Biochemist: How does a small helical binder grip a surface where exposed greasy side chains lie among amides, backbone groups and charges? It has to cover the former without stranding the latter.

The target is the molybdopterin synthase sulfur carrier subunit from Planctomycetia: MTGSGTVTVLFFAAARDAAGTAQLQLPVPEKVTLAQIQQQVLRHAGGLQPLQSLLLWAVNNQYALPATTVQPGDTVACFPPVSGG

The starting binder has 69 residues: SEEAEEEFVQYLGGNSPEETLKFLESMARSGRAREARRLAERYLRSVPDLPPEHRREVERFVERYRGAQ

The predicted pose of the binder on its target:
């Protein structure tokens, strides 16, 4: 199977620690919403569930909201708010 | 951890100046203005050798949102 129908999800900071990995490759055969990506991520990396409400998301280096379209080949970033320091 | 947060700031710093500002503005407009300001402040401290015009733009962003709740 080729990786042509995948989205790369990158995890930063506490999200990386909770996910237990720096990245995932998700099968995404056609355009979906970021909300759907978020559901898949939480299923694959259940350690993120306690952080769910504070996590922030970007698609292709742009801050993104759940309605944002994500397609094969996109990169999604998942990160918590930075601390106040 | 602070090291882990630094990784995201360096990731953001790999974007063009225009993309970085769009990212910060989008966060602010989406109800995350305080978080965007903190990220911009960390970015200014952590990413060396920013073009002077870009640094000024990010500094203006920080000031614009200093009172954000």
């Amino acid at each position: 199977m080729t990786g042509s129908g995948t989205v790369t999800v990158l995890f930063f900071a506490a999200a990386r620690d909770a996910a237990g990995t720096a990245q995932l490759q998700l099968p995404v055969p056609e355009k979906v919403t970021l909300a759907q990506i978020q559901q898949q991520v939480l299923r694959h990396a259940g350690g993120l569930q306690p952080l769910q409400s504070l996590l922030l998301w970007a698609v292709n280096n742009q801050y993104a909201l759940p309605a944002t379209t994500v397609q094969p080949g996109d990169t999604v970033a998942c990160f918590p708010p930075v601390s106040g320091g | 951890s602070e090291e882990a947060e630094e990784e995201f700031v360096q990731y953001l710093g790999g974007n063009s100046p225009e993309e970085t500002l769009k990212f910060l503005e989008s966060m602010a407009r989406s109800g995350r203005a305080r978080e965007a300001r903190r990220l911009a402040e960390r970015y200014l401290r952590s990413v060396p050798d920013l073009p002077p015009e870009h640094r000024r733009e990010v500094e203006r962003f920080v000031e614009r949102y200093r009172g954000a709740q």

Structural biologist: It takes a match of both shape and polarity. All the structures and outcomes here are computed from modelled interfaces, not measured. Each trial is compared with the template, the best design so far.

Biochemist: What does replacing the binder's lysine 22 with glycine do?

Structural biologist: Predicted stability is about the same, so the template stays. Lys22, in helix 2, only grazes the target's Gln62, as does glycine, which suggests that this side chain contributes little.

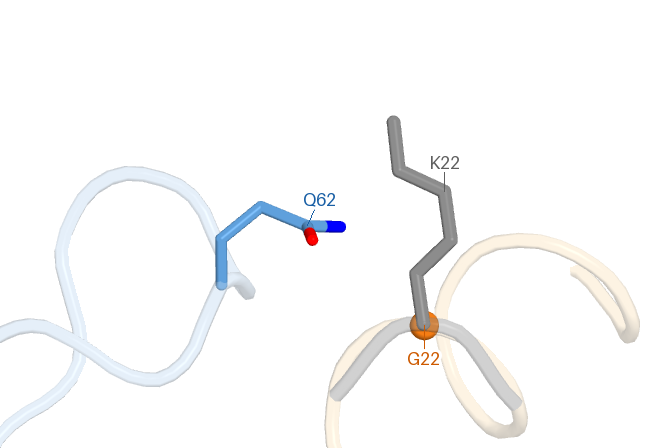
Lysine 22 to glycine near Gln62, with the old side chain gray, the new one orange and target residues blue. The close-ups each come from a single predicted structure, whose polar contacts are dashed; the description keeps to bonds found in a majority of the models.

Biochemist: And glutamate 35 to aspartate, in helix 3?

Structural biologist: This is predicted to stabilize the complex and becomes the template. Both acids rest against the target's Pro81, while the binder's Arg32 gains contact with target Tyr63. The shorter side chain may seat its carboxylate better beside the target's tail.

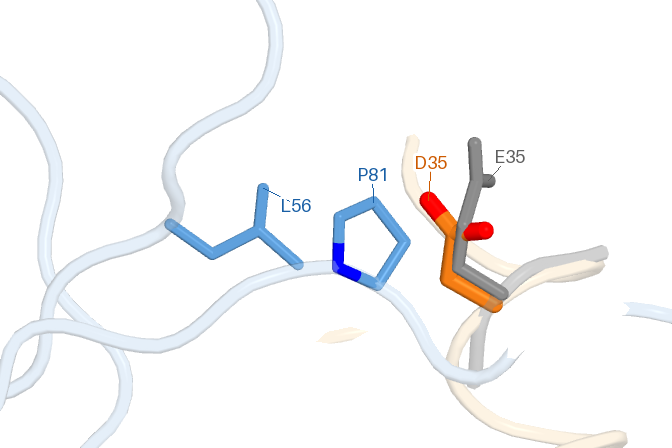
Glutamate 35 to aspartate, with target Leu56 and Pro81.

Biochemist: What about phenylalanine 23 to methionine?

Structural biologist: The replacement is predicted to destabilize the complex, so Phe23 stays. From helix 2, its ring lies against the target's Ala58, Asn61, Gln62, Tyr63 and Phe79. Methionine keeps all but Asn61; a flexible chain probably fills this broad patch less well than a flat ring.

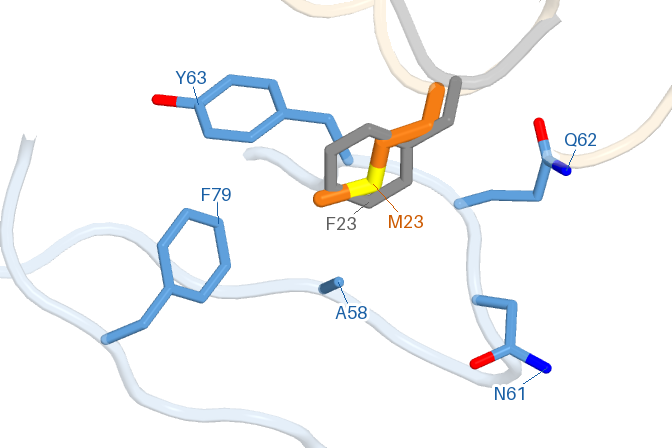
Phenylalanine 23 to methionine, with target Ala58, Asn61, Gln62, Tyr63 and Phe79.

Biochemist: Suppose we change arginine 32 to aspartate.

Structural biologist: A large destabilization is predicted, and it is dropped. Arg32, in the loop after helix 2, leans on the target's Leu56 and Tyr63. Aspartate hydrogen-bonds to Tyr63 but gives up Leu56, and the binder's Glu5 loses a hydrogen bond to target Ser83.

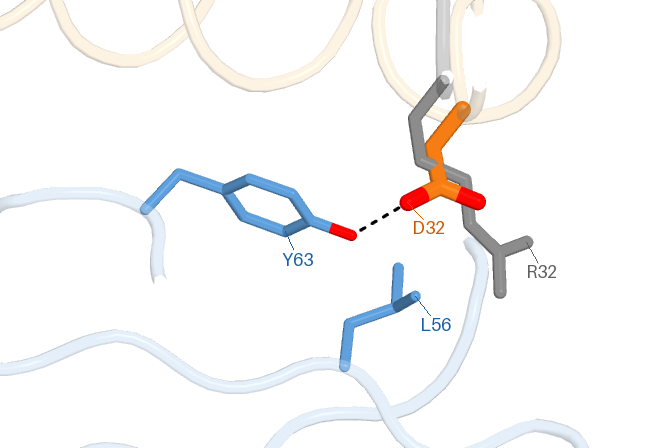
Arginine 32 to aspartate, with target Leu56 and Tyr63.

Biochemist: And arginine 32 to phenylalanine?

Structural biologist: That is predicted to destabilize the complex greatly, so Arg32 remains. No reliable binding arrangement emerges, leaving no new contacts to inspect. Since neither an acid nor a ring substitutes, the site may need arginine's combination of reach and a positive, hydrogen-donating tip.

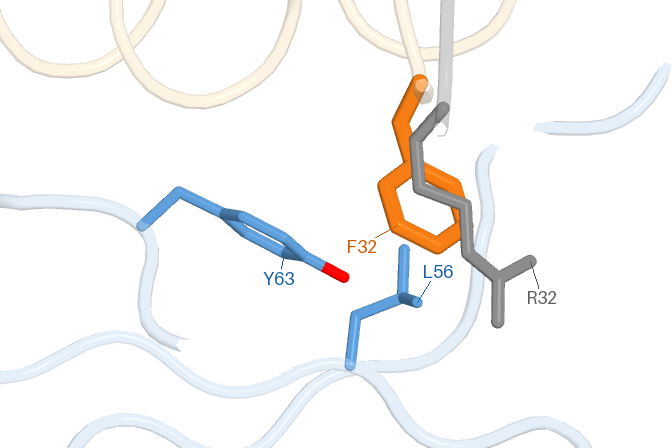
Arginine 32 to phenylalanine, with target Leu56 and Tyr63.

Biochemist: How does leucine 39 to isoleucine fare?

Structural biologist: The predicted complex is less stable, and leucine stays. Both touch the target's Val82 from helix 3, so the contacts don't explain it. Isoleucine's branch near the backbone may suit the helix less well.

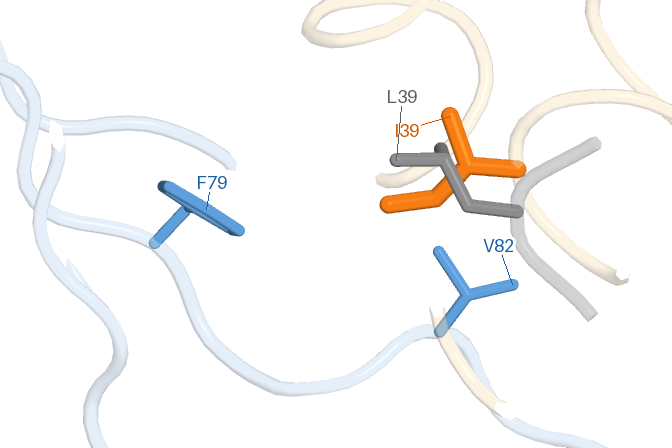
Leucine 39 to isoleucine, with target Phe79 and Val82.

Biochemist: What about phenylalanine 8 to alanine together with serine 30 to asparagine?

Structural biologist: The pair is predicted to stabilize the complex, and both enter the template. In helix 1, Ala8 keeps the target's Phe79 but releases Phe12. In the loop, Asn30 keeps target Leu65 but releases Tyr63.

The binder's Glu3 now touches target Ala13 and forms a salt bridge with Arg16, though close to the like-charged Asp17. Binder Ala4 leaves Ala13, and Glu5 loses its hydrogen bonds to Ser83. Helix 1 may be resettling around a smaller side chain, but neither replacement can be credited alone.

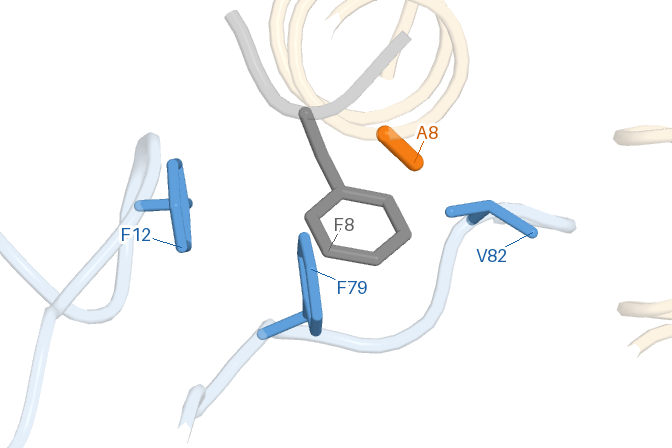
Phenylalanine 8 to alanine, with target Phe12, Phe79 and Val82.

Biochemist: Take glutamate 7 to tyrosine with asparagine 15 to glutamine.

Structural biologist: Together they are predicted to destabilize the complex severely, and neither is kept. Glu7, in helix 1, touches the target's Phe12 and Ala13, hydrogen-bonds to the Ala13 backbone and pairs with Arg16. Tyrosine abandons all this for Phe79 and Val82. The binder's Ala8 and Tyr11 lose Phe79, and its Glu6 replaces Glu3 at Arg16, suggesting a displaced helix. Gln15, in the following loop, touches target Asn61 as asparagine does.

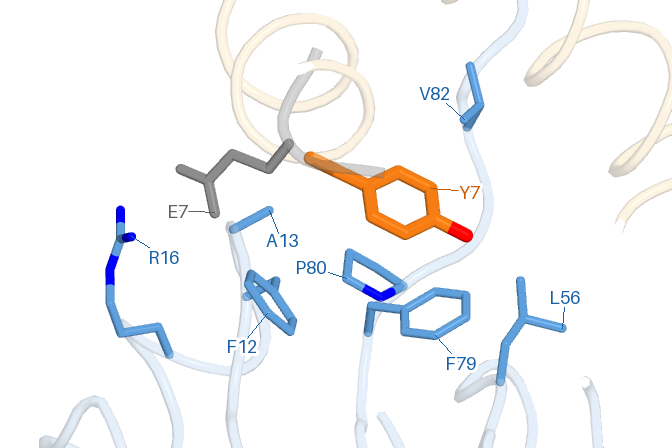
Glutamate 7 to tyrosine, with target Phe12, Ala13, Arg16, Leu56, Phe79, Pro80 and Val82.

Biochemist: And glutamate 7 to tyrosine alone?

Structural biologist: Again the prediction is a large destabilization, so Glu7 stays. The binder finds no dependable placement. Tyrosine is thus enough to do the damage, plausibly because it cannot reproduce the carboxylate's bonds to the target's Arg16 and backbone.

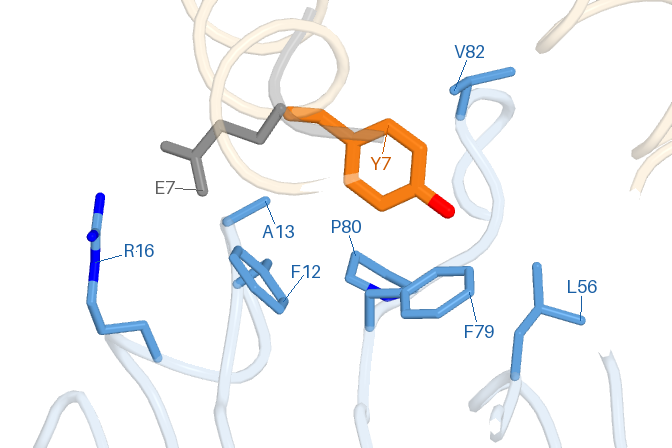
Glutamate 7 to tyrosine alone, with target Phe12, Ala13, Arg16, Leu56, Phe79, Pro80 and Val82.

Biochemist: What happens with asparagine 15 to isoleucine?

Structural biologist: It is predicted to destabilize the complex sharply and is set aside. Asn15 sits against the target's Asn61, but with isoleucine the docking is too uncertain to show a cause.

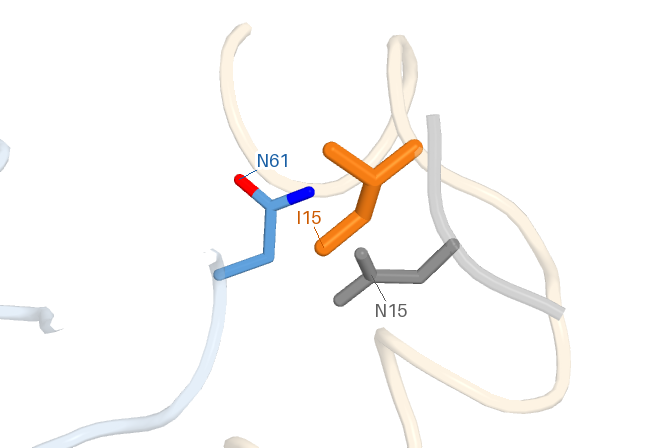
Asparagine 15 to isoleucine, with target Asn61.

Biochemist: And glutamate 5 to leucine?

Structural biologist: Leucine is predicted to stabilize the complex and joins the template. By now this helix 1 glutamate simply rests on the target's Val82, without its earlier hydrogen bonds. Leucine keeps that contact, and hydrocarbon presumably suits valine better than an unpaired charge does.

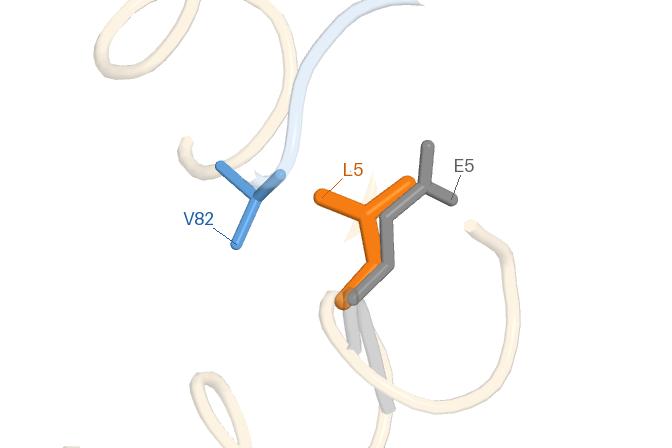
Glutamate 5 to leucine, with target Val82.

Biochemist: How about serine 26 to asparagine with aspartate 35 to serine?

Structural biologist: The combination is predicted to destabilize the complex, so the template stands. Position 26, in helix 2, touches the target's Tyr63 either way. In this template Asp35 lies against target Val82 and hydrogen-bonds to the Val82 and Ser83 backbone and to Ser83 itself. Serine hardly reaches them. That loss is the likelier cause, though the trial doesn't separate the replacements.

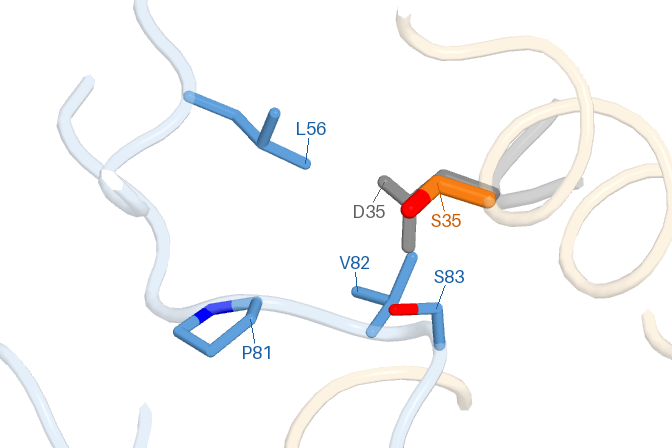
Aspartate 35 to serine, with target Leu56, Pro81, Val82 and Ser83.

Biochemist: Does arginine 45 to glutamate matter?

Structural biologist: Predicted stability barely moves, and arginine stays. Neither residue at this helix 3 position holds a lasting contact with the target, which probably explains the tolerance.

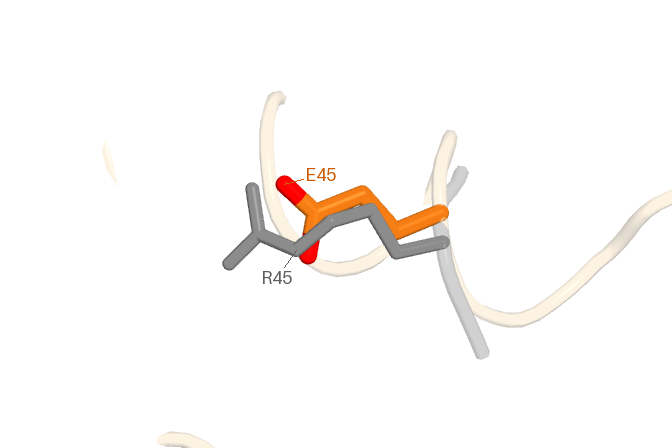
Arginine 45 to glutamate, with no target residue close enough to draw.

Biochemist: And arginine 29 to glutamate, in helix 2?

Structural biologist: The complex is predicted to be about as stable, and the template is unchanged. Here too, neither side chain consistently meets the target.

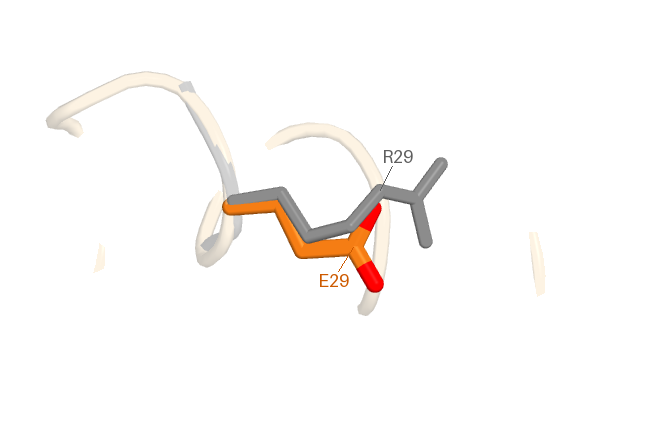
Arginine 29 to glutamate, with no target residue near enough to show.

Biochemist: What does glutamate 19 to valine do?

Structural biologist: It is predicted to destabilize the complex heavily and is not kept. Glu19, in helix 2, merely brushes the target's Gln62, and valine brushes Asn61 and Gln62. The losses lie elsewhere: binder Asn15 still touches Asn61 but loses its hydrogen bond to that backbone, Phe23 leaves Asn61, and Arg34 leaves target Ser83. Valine, a poor helix former, may disturb how these residues are presented.

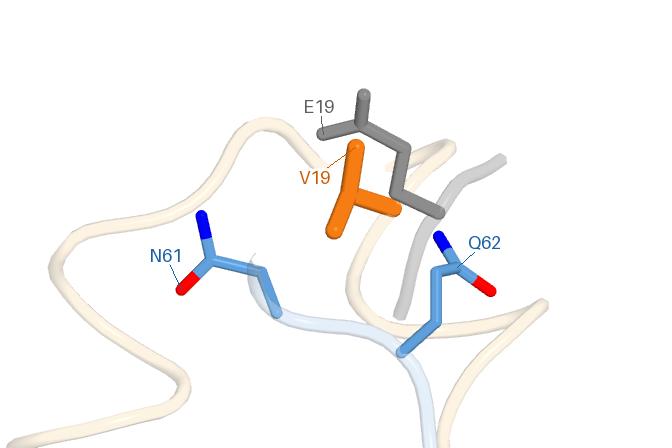
Glutamate 19 to valine, with target Asn61 and Gln62.

Biochemist: And asparagine 15 to isoleucine with serine 26 to alanine?

Structural biologist: Little change in stability is predicted, so neither is adopted. Ala26 still touches the target's Tyr63. Ile15 trades the backbone hydrogen bond for simple contact with target Asn61. Binder Tyr11 loses its hydrogen bonds to Asn61 and its contact with Ala58, while Glu19 gains a hydrogen bond to Asn61, perhaps compensating. Isoleucine's earlier cost therefore seems to depend on context, and either Ala26 or Leu5 could make the difference.

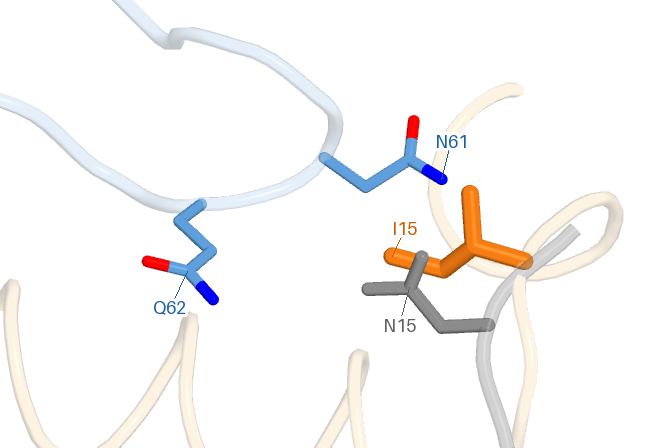
Asparagine 15 to isoleucine, with target Asn61 and Gln62.

Biochemist: Which design comes out best?

Structural biologist: The one carrying Leu5, Ala8, Asn30 and Asp35. Its complex is predicted to be far more stable than the starting one, with a confidently modelled interface.

Its sequence is: SEEALEEAVQYLGGNSPEETLKFLESMARNGRARDARRLAERYLRSVPDLPPEHRREVERFVERYRGAQ

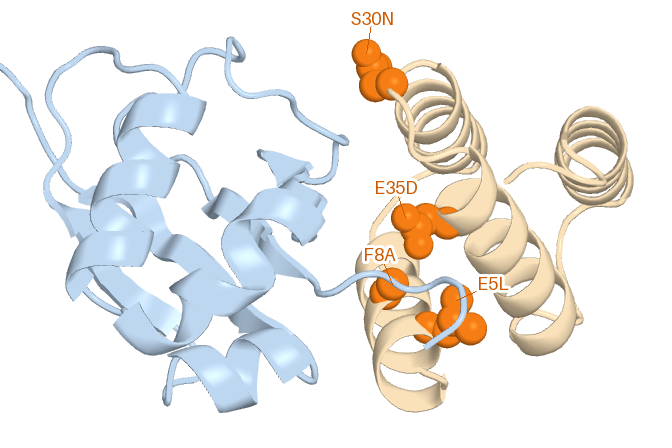
The whole final complex, with the target pale blue, the binder pale orange and side chains that differ from the start as orange spheres.

Biochemist: So what does this target want from a binder?

Structural biologist: The predictions favor a hydrophobic center with well-placed polar groups around it. The binder's aromatic Phe23 and Tyr11 cover the target patch around Ala58 and Asn61, with Met27 on Leu56 and Tyr63. At the edges, they favor Glu7 for the target's Arg16 and Ala13 backbone, a short acid at 35 for the Val82 and Ser83 backbone, and Arg32, which in the final model bonds to the Leu54 and Leu55 backbone.

Leucine suits binder position 5, against Val82, and is preferred to isoleucine at 39. Ala8 and Asn30 are favored as a pair, Asn15 is the safer choice beside Asn61, and positions 22, 29 and 45 tolerate the replacements tried. The predictions argue against tyrosine at 7, valine at 19, methionine at 23, and aspartate or phenylalanine at 32.